Designing a minibinder against 7,8-dihydroneopterin aldolase

The site on 7,8-dihydroneopterin aldolase posed a problem of mixed chemistry. A tryptophan and several aliphatic side chains lay among charged residues and loop backbone, so a binder had to cover greasy surface without stranding polar groups away from water.

The target sequence was: MDIIFIQGLKIDTVIGIYDWERKIRQDIVLDIEMSANIKAASKTDHINQALDYKAVSKRLIDFVQRSEFQLVETLAERITQIVLKEFKVTWIKLTLNKGEVLTGAQGVGIVIERSNG

The starting design, a helical minibinder of 68 residues, was: MSEEEAAELFQAVYEVMKAVAKSRDPRLRRKFARYYDRLQSGTFEEQVEIALEIMQAYRDALEELARQ

Co-folded model of the target and the binder:
């Protein structure tokens, strides 16, 4: 299975359950792996035959910046559904990193994997 | 304090917490971790008071560093 990836996509959003967090914007970092058909795209050398990862990035930046979810789980689930439904992607692996906060860890986040059947 | 001023204060606190988390000084990290824990509870007014304490503690830490 061929993979196209977007790595280190940094977006500010409103995220978290605490009252003060509802008032601020925090950075998250997305790493995204998506199924692709590289062979088919290479035969024509045309963008219309390839996964448009710039369009994916723009769509996700817009969605995430406007969102105000409490849970990273909810945000991550919504991101994967956008990619699967709108970009003809059959498989996605998403890593959402909330970064280091003074919790004793270097970072916290989630990894989820979703597919269209 | 206006709601807009409080939001700016909390945003500054978030930036301070990120900066302290990157510090190699474990005593500083533990001190601010305790402030961060206190920030997670209480009324909005209590959160504002703790946020002001955080900002003062950070200014004090920077002034101490500047004297070295």
């Amino acid at each position: 299975m061929d993979i196209i990836f977007i790595q280190g996509l940094k977006i500010d959003t409103v995220i978290g359950i605490y009252d003060w967090e509802r008032k601020i914007r925090q950075d998250i970092v997305l790493d995204i792996e998506m199924s692709a058909n590289i062979k088919a795209a290479s035969k024509t050398d045309h963008i219309n035959q390839a996964l448009d990862y710039k369009a994916v990035s723009k769509r996700l930046i817009d969605f995430v910046q406007r969102s105000e979810f409490q849970l990273v789980e909810t945000l991550a689930e919504r991101i994967t559904q956008i990619v699967l439904k709108e970009f003809k992607v059959t498989w996605i692996k998403l890593t959402l990193n909330k970064g280091e906060v003074l919790t004793g860890a270097q970072g916290v986040g989630i990894v989820i994997e979703r597919s269209n059947g | 304090m206006s709601e807009e001023e409080a939001a700016e204060l909390f945003q500054a606190v978030y930036e301070v917490m990120k900066a302290v988390a990157k510090s190699r000084d474990p005593r500083l990290r533990r001190k601010f971790a305790r402030y961060y824990d206190r920030l997670q509870s209480g009324t909005f007014e209590e959160q504002v008071e703790i946020a002001l304490e955080i900002m003062q503690a950070y200014r004090d830490a920077l002034e101490e560093l500047a004297r070295q």

Every structure and binding outcome described here came from a computer model, and none was measured.

Initially, the binder's first helix lay along the target from Trp20 to Asp27 and reached Leu102, while its second helix met target Tyr18, Trp20, Val101 and Leu102. Each round made replacements in the incumbent, the best design so far, and they were carried forward only if the variant ranked better.

Round 1 tried F10K in the first helix, where Phe10 rested against target Trp20 and Lys23. The variant ranked far worse, and the model could not place it reliably. Lysine probably both removed an aromatic partner for the tryptophan and brought like charge near the target's lysine.

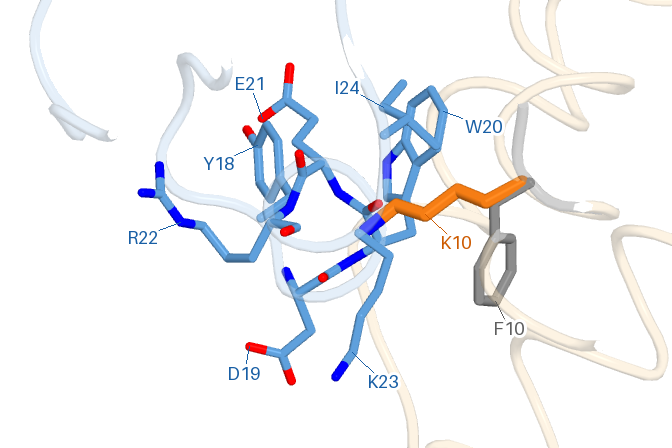
F10K is shown with the variant laid onto the earlier pose, the old side chain gray, the new one orange, and target residues, including Trp20 and Lys23, blue. Throughout, dashed lines are the polar contacts of just the one model drawn; the discussion ignores those that don't recur across predictions.

Round 2 paired F10Y, at the same contact, with Q11D. Binder Gln11 had touched target Ile24 and hydrogen-bonded to the backbone of Arg25. Predicted affinity decreased sharply, leaving no dependable pose. Tyrosine's hydroxyl may have been costly to bury, or aspartate too short to replace glutamine.

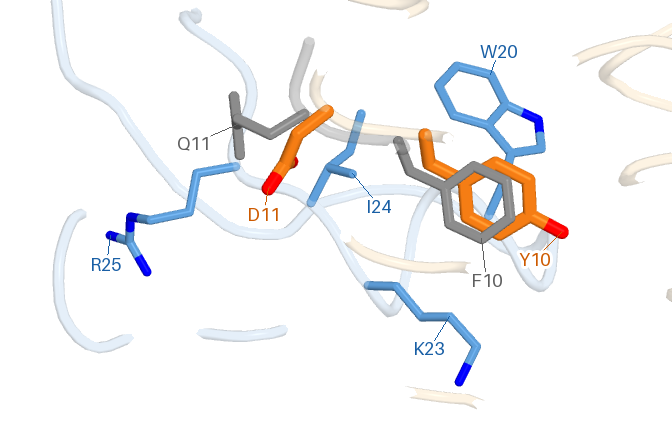
F10Y and Q11D are shown with target Trp20, Lys23, Ile24 and Arg25.

Round 3 combined Y36F in the second helix with Q47F in the third. Binder Tyr36 had leaned on target Trp20 and Val101, while Gln47 only grazed target Asp19 and Trp20. This pair ranked worse, and its placement was uncertain. Both replacements removed polar groups, either of which might have been useful.

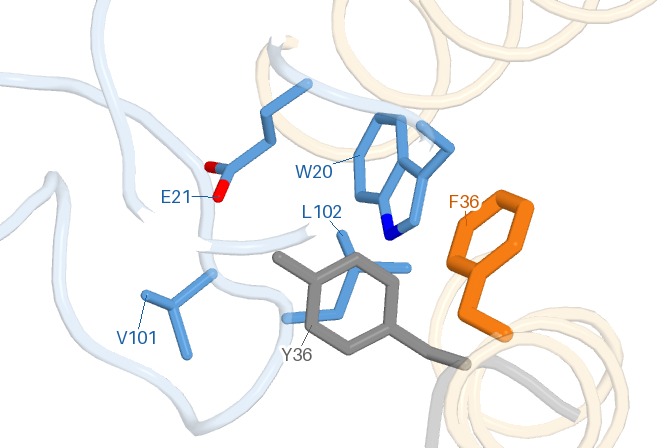
Y36F is shown with target Trp20, Val101 and Leu102.

Round 4 introduced F10L, V20S, A33Y and L39W. Binder Phe10 and Leu39 had both contacted target Trp20, while Ala33 met target Leu102 and Val20 just brushed it. Predicted affinity decreased. No trustworthy pose emerged, so a lost aromatic ring at position 10 and crowding at 33 or 39 were only candidate explanations.

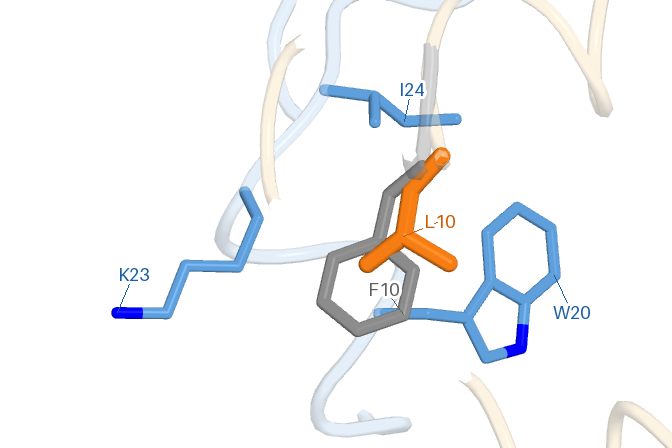
F10L is shown with target Trp20, Lys23 and Ile24.

Round 5 tested A7V, Y14N, Y36F and L39I. Binder Tyr14 had lain across target Ile24 and Gln26 and hydrogen-bonded to the backbone of Asp27. Binder Ala7 skimmed target Lys23 and Ile24, and the other two positions bordered Trp20. The result ranked far worse and had no well-defined pose. Asparagine probably could not span the surface that tyrosine covered, though the other replacements may have contributed.

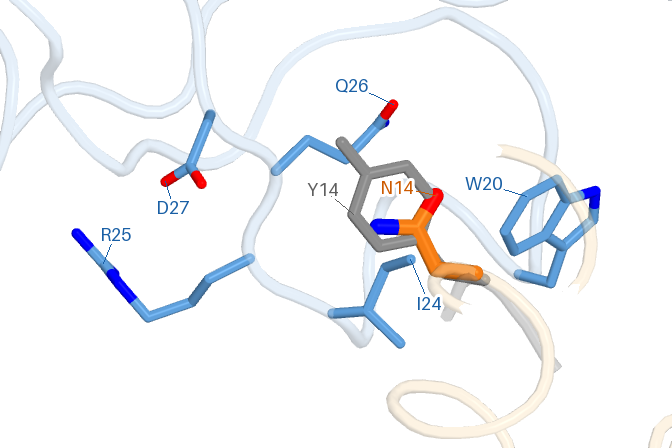
Y14N is shown with target Ile24, Gln26 and Asp27.

Round 6 joined F10K to Q40E. Binder Gln40 had touched target Tyr18 and hydrogen-bonded to Trp20, the tryptophan that binder Phe10 also covered. Predicted affinity decreased greatly, and the binding arrangement was unresolved. Since F10K had done similar harm alone, this said little about glutamate.

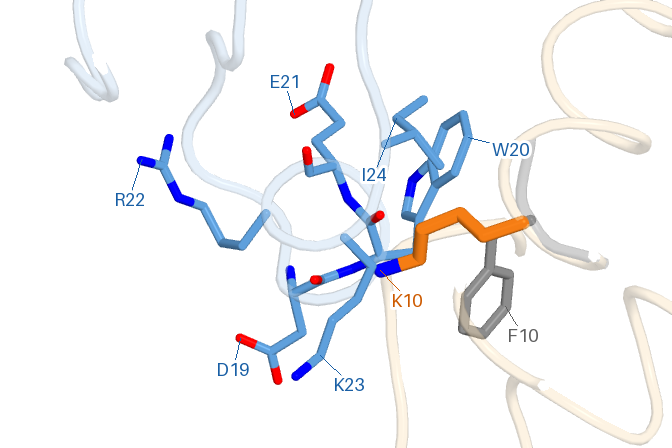
F10K is shown near target Trp20 and Lys23, with the variant laid onto the earlier pose.

Round 7 made Q11Y and A21I in the first helix, where Gln11 met target Ile24 and Arg25 and Ala21 sat against target Leu102. The variant ranked worse and could not be positioned with confidence. Loss of the glutamine's hydrogen bond or extra bulk at position 21 could have been responsible.

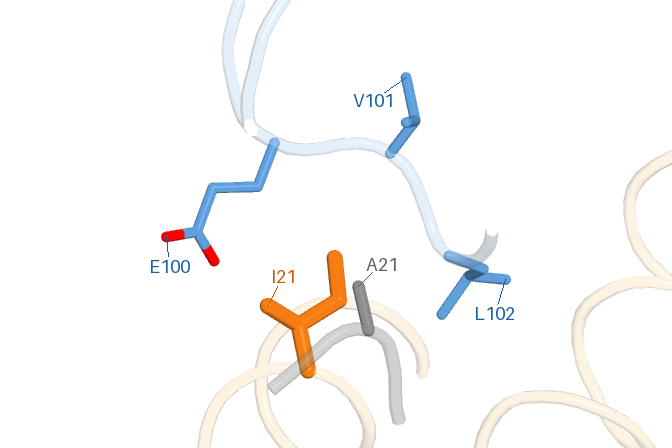
A21I is shown with target Glu100, Val101 and Leu102.

Round 8 brought A7D, Q11M, Y36I and L39W. The first two altered residues beside target Ile24, and the last two altered partners of target Trp20. A large decrease in predicted affinity followed, without a reliable pose. Reshaping the tryptophan's surroundings was a plausible cause, but no replacement could be singled out.

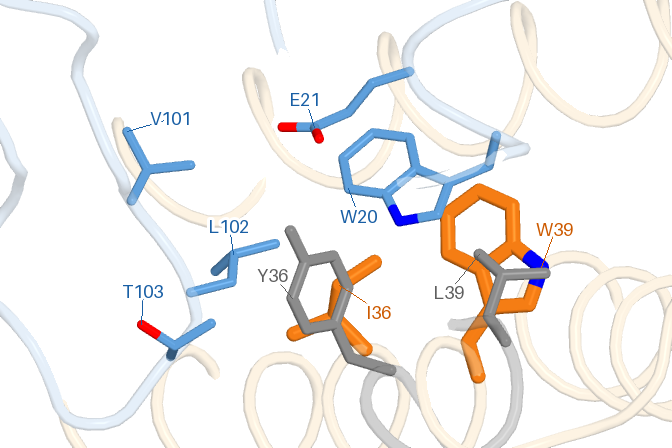
Y36I and L39W are shown with target Trp20, Val101 and Leu102.

Round 9 applied Q40N to the still unchanged starting design, shortening the amide side chain that met target Tyr18 and Trp20. It ranked better and became the incumbent. Binder Asn40 kept the Tyr18 contact and the hydrogen bond to Trp20, while binder Gln47 gained a hydrogen bond to that tryptophan's backbone. The shorter side chain may have let the binder settle closer.

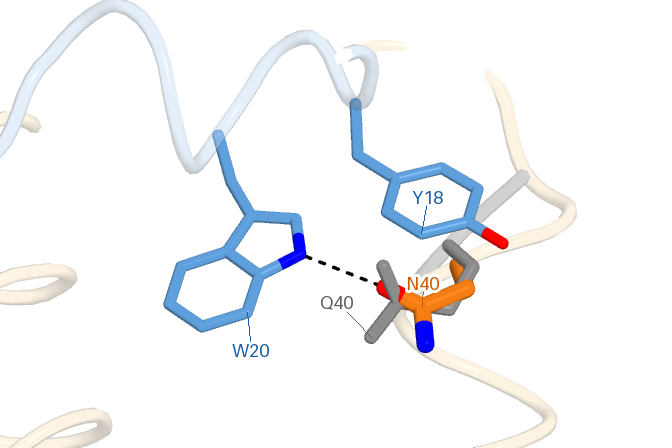
Q40N is shown with target Tyr18 and Trp20.

Round 10 tried M17Y, A33R, Y35L and S41A. None of the old residues held a steady target contact in the incumbent, although Met17 and Ala33 had touched target Leu102 in the starting design. Predicted affinity increased, and all four replacements were kept. Binder Tyr17 now covered target Val101 and Leu102 and hydrogen-bonded to the latter's backbone, and binder Arg33 also lay against that leucine. Positions 35 and 41 stayed out of contact, while binder Val13 reached target Trp20 and binder Lys22 reached target Glu100. Better coverage of the hydrophobic loop probably helped, but the credit belonged to the set.

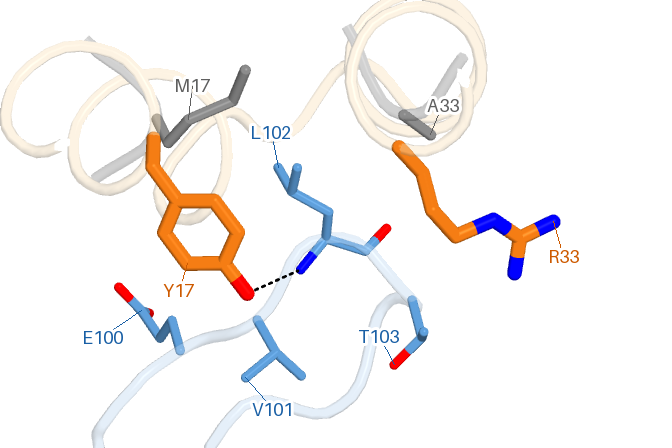
M17Y and A33R are shown with target Glu100, Val101, Leu102 and Thr103.

Round 11 coupled Y17M, restoring methionine beside target Val101 and Leu102, with L65A at a third-helix position that lacked steady target contact. The variant ranked far worse. Methionine still touched both loop residues but lost the backbone hydrogen bond, and binder Arg33 formed one instead. Binder Val13 left target Trp20, and binder Ala21 and Lys22 left target Glu100. This suggested that tyrosine helped seat the whole helix, although L65A might also have weakened the fold.

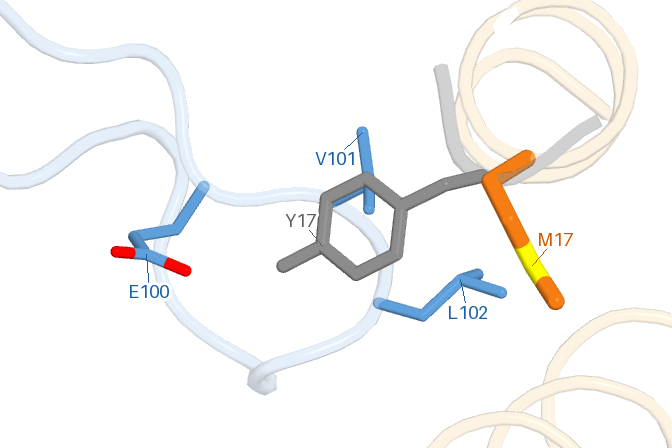
Y17M is shown with target Glu100, Val101 and Leu102.

Round 12 tested A21I and Y36V. In the incumbent, Ala21 touched target Glu100 and Val101, and Tyr36 bridged target Trp20 and Leu102. Predicted affinity decreased steeply. Of those partners, isoleucine retained only Glu100 and valine only Leu102. Binder Val13, Val20 and Lys22 lost contacts too, though Arg33 gained one with target Gly104. Isoleucine may have pushed the loop away, while valine seemed too short to reach the tryptophan.

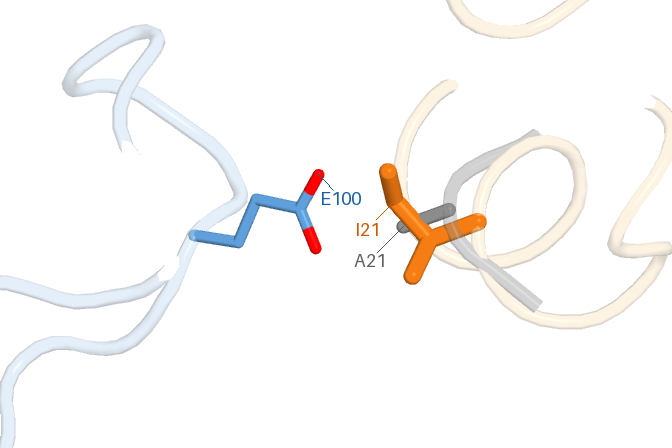
A21I is shown with target Glu100, with the old binder laid onto the new pose.

Round 13 made Q11L alone, at the glutamine that touched target Ile24 and bonded to the backbone of Arg25. It ranked worse. Leucine made only glancing contact with either residue, and its side chain cannot form hydrogen bonds. The amide apparently offered more here than added hydrophobicity did.

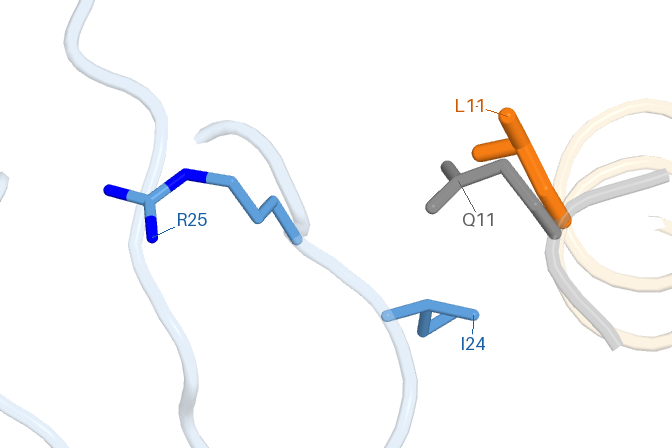
Q11L is shown with target Ile24 and Arg25.

Round 14 combined Q11T, Y14Q, A21H and F32I. Binder Gln11 and Tyr14 had held the target stretch from Ile24 to Asp27, Ala21 met target Glu100 and Val101, and Phe32 lightly touched target Leu102. The combination ranked far worse, and the model found no convincing pose. Disturbed backbone hydrogen bonds or crowding by histidine might have explained the loss.

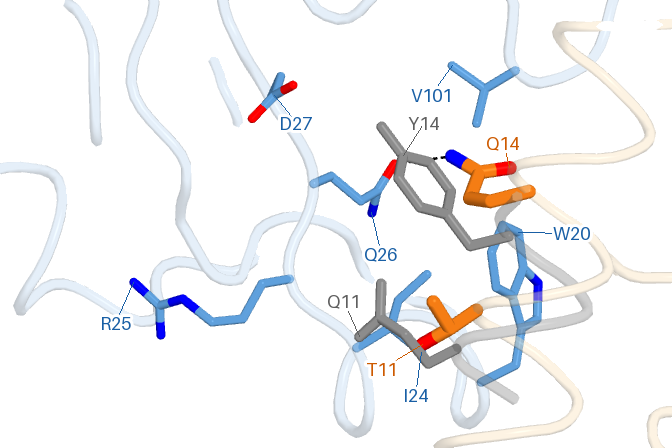
Y14Q and Q11T are shown with target Ile24, Arg25, Gln26 and Asp27.

Round 15 tried R33F, where the arginine lay against target Leu102. Predicted affinity decreased by a wide margin. Phenylalanine met target Thr103 and Gly104 instead, binder Tyr17 and Val20 lost their packing against target Leu102, and binder Val13 lost target Trp20. The rigid ring probably shifted the fit around a loop that flexible arginine could accommodate.

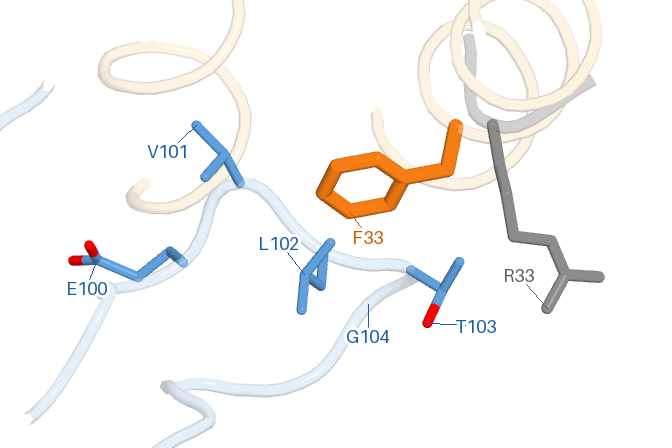
R33F is shown with target Leu102, Thr103 and Gly104.

Round 16 introduced A6K and L52K in the first and third helices, where neither old residue had a steady target contact. The variant ranked better and took over as incumbent. Neither lysine engaged the target steadily, although binder Tyr14 gained contact with target Trp20. The contacts did not clearly explain this improvement.

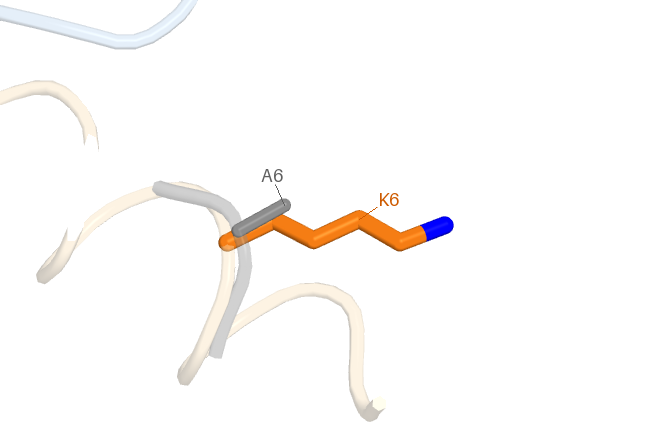
A6K is shown, with no target residue close enough to be drawn.

That design was the best overall and ranked far better than the start, with a confidently predicted interface. It carried A6K, M17Y, A33R, Y35L, Q40N, S41A and L52K.

Its sequence was: MSEEEKAELFQAVYEVYKAVAKSRDPRLRRKFRRLYDRLNAGTFEEQVEIAKEIMQAYRDALEELARQ

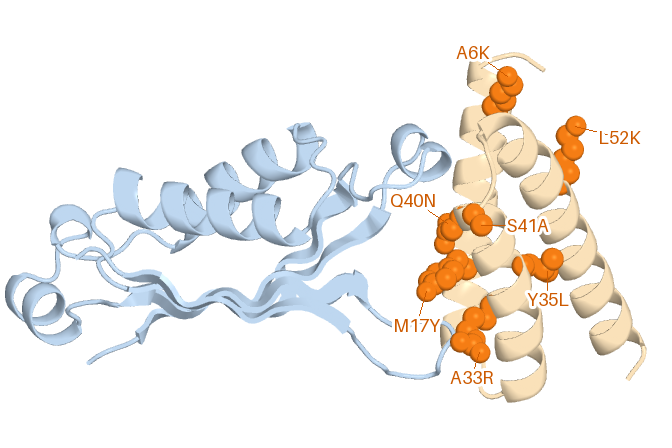
The whole final complex is shown with the target pale blue, the binder pale orange, and side chains that differ from the start as orange spheres.

Taken together, the predictions favored a binder that surrounded target Trp20 with aromatic and aliphatic side chains, here Phe10, Val13, Tyr14, Tyr36 and Leu39, supported by hydrogen bonds from Asn40 and Gln47. Along target Ile24 to Asp27, the favored design used Gln11 and Tyr14 to combine packing with hydrogen bonds to backbone, and it kept a salt bridge from binder Lys18 that was never tested. At the target loop around Leu102, the predictions favored tyrosine at binder position 17, small alanine at 21 and flexible arginine at 33, although the tyrosine's hydrogen bond was absent from the final model.

The clearest things to avoid, each tested alone, were lysine at binder position 10, leucine at 11 and phenylalanine at 33. The predictions also disfavored bulk at 21 and smaller, nonaromatic residues at 14 and 36, but that evidence came only from combined replacements.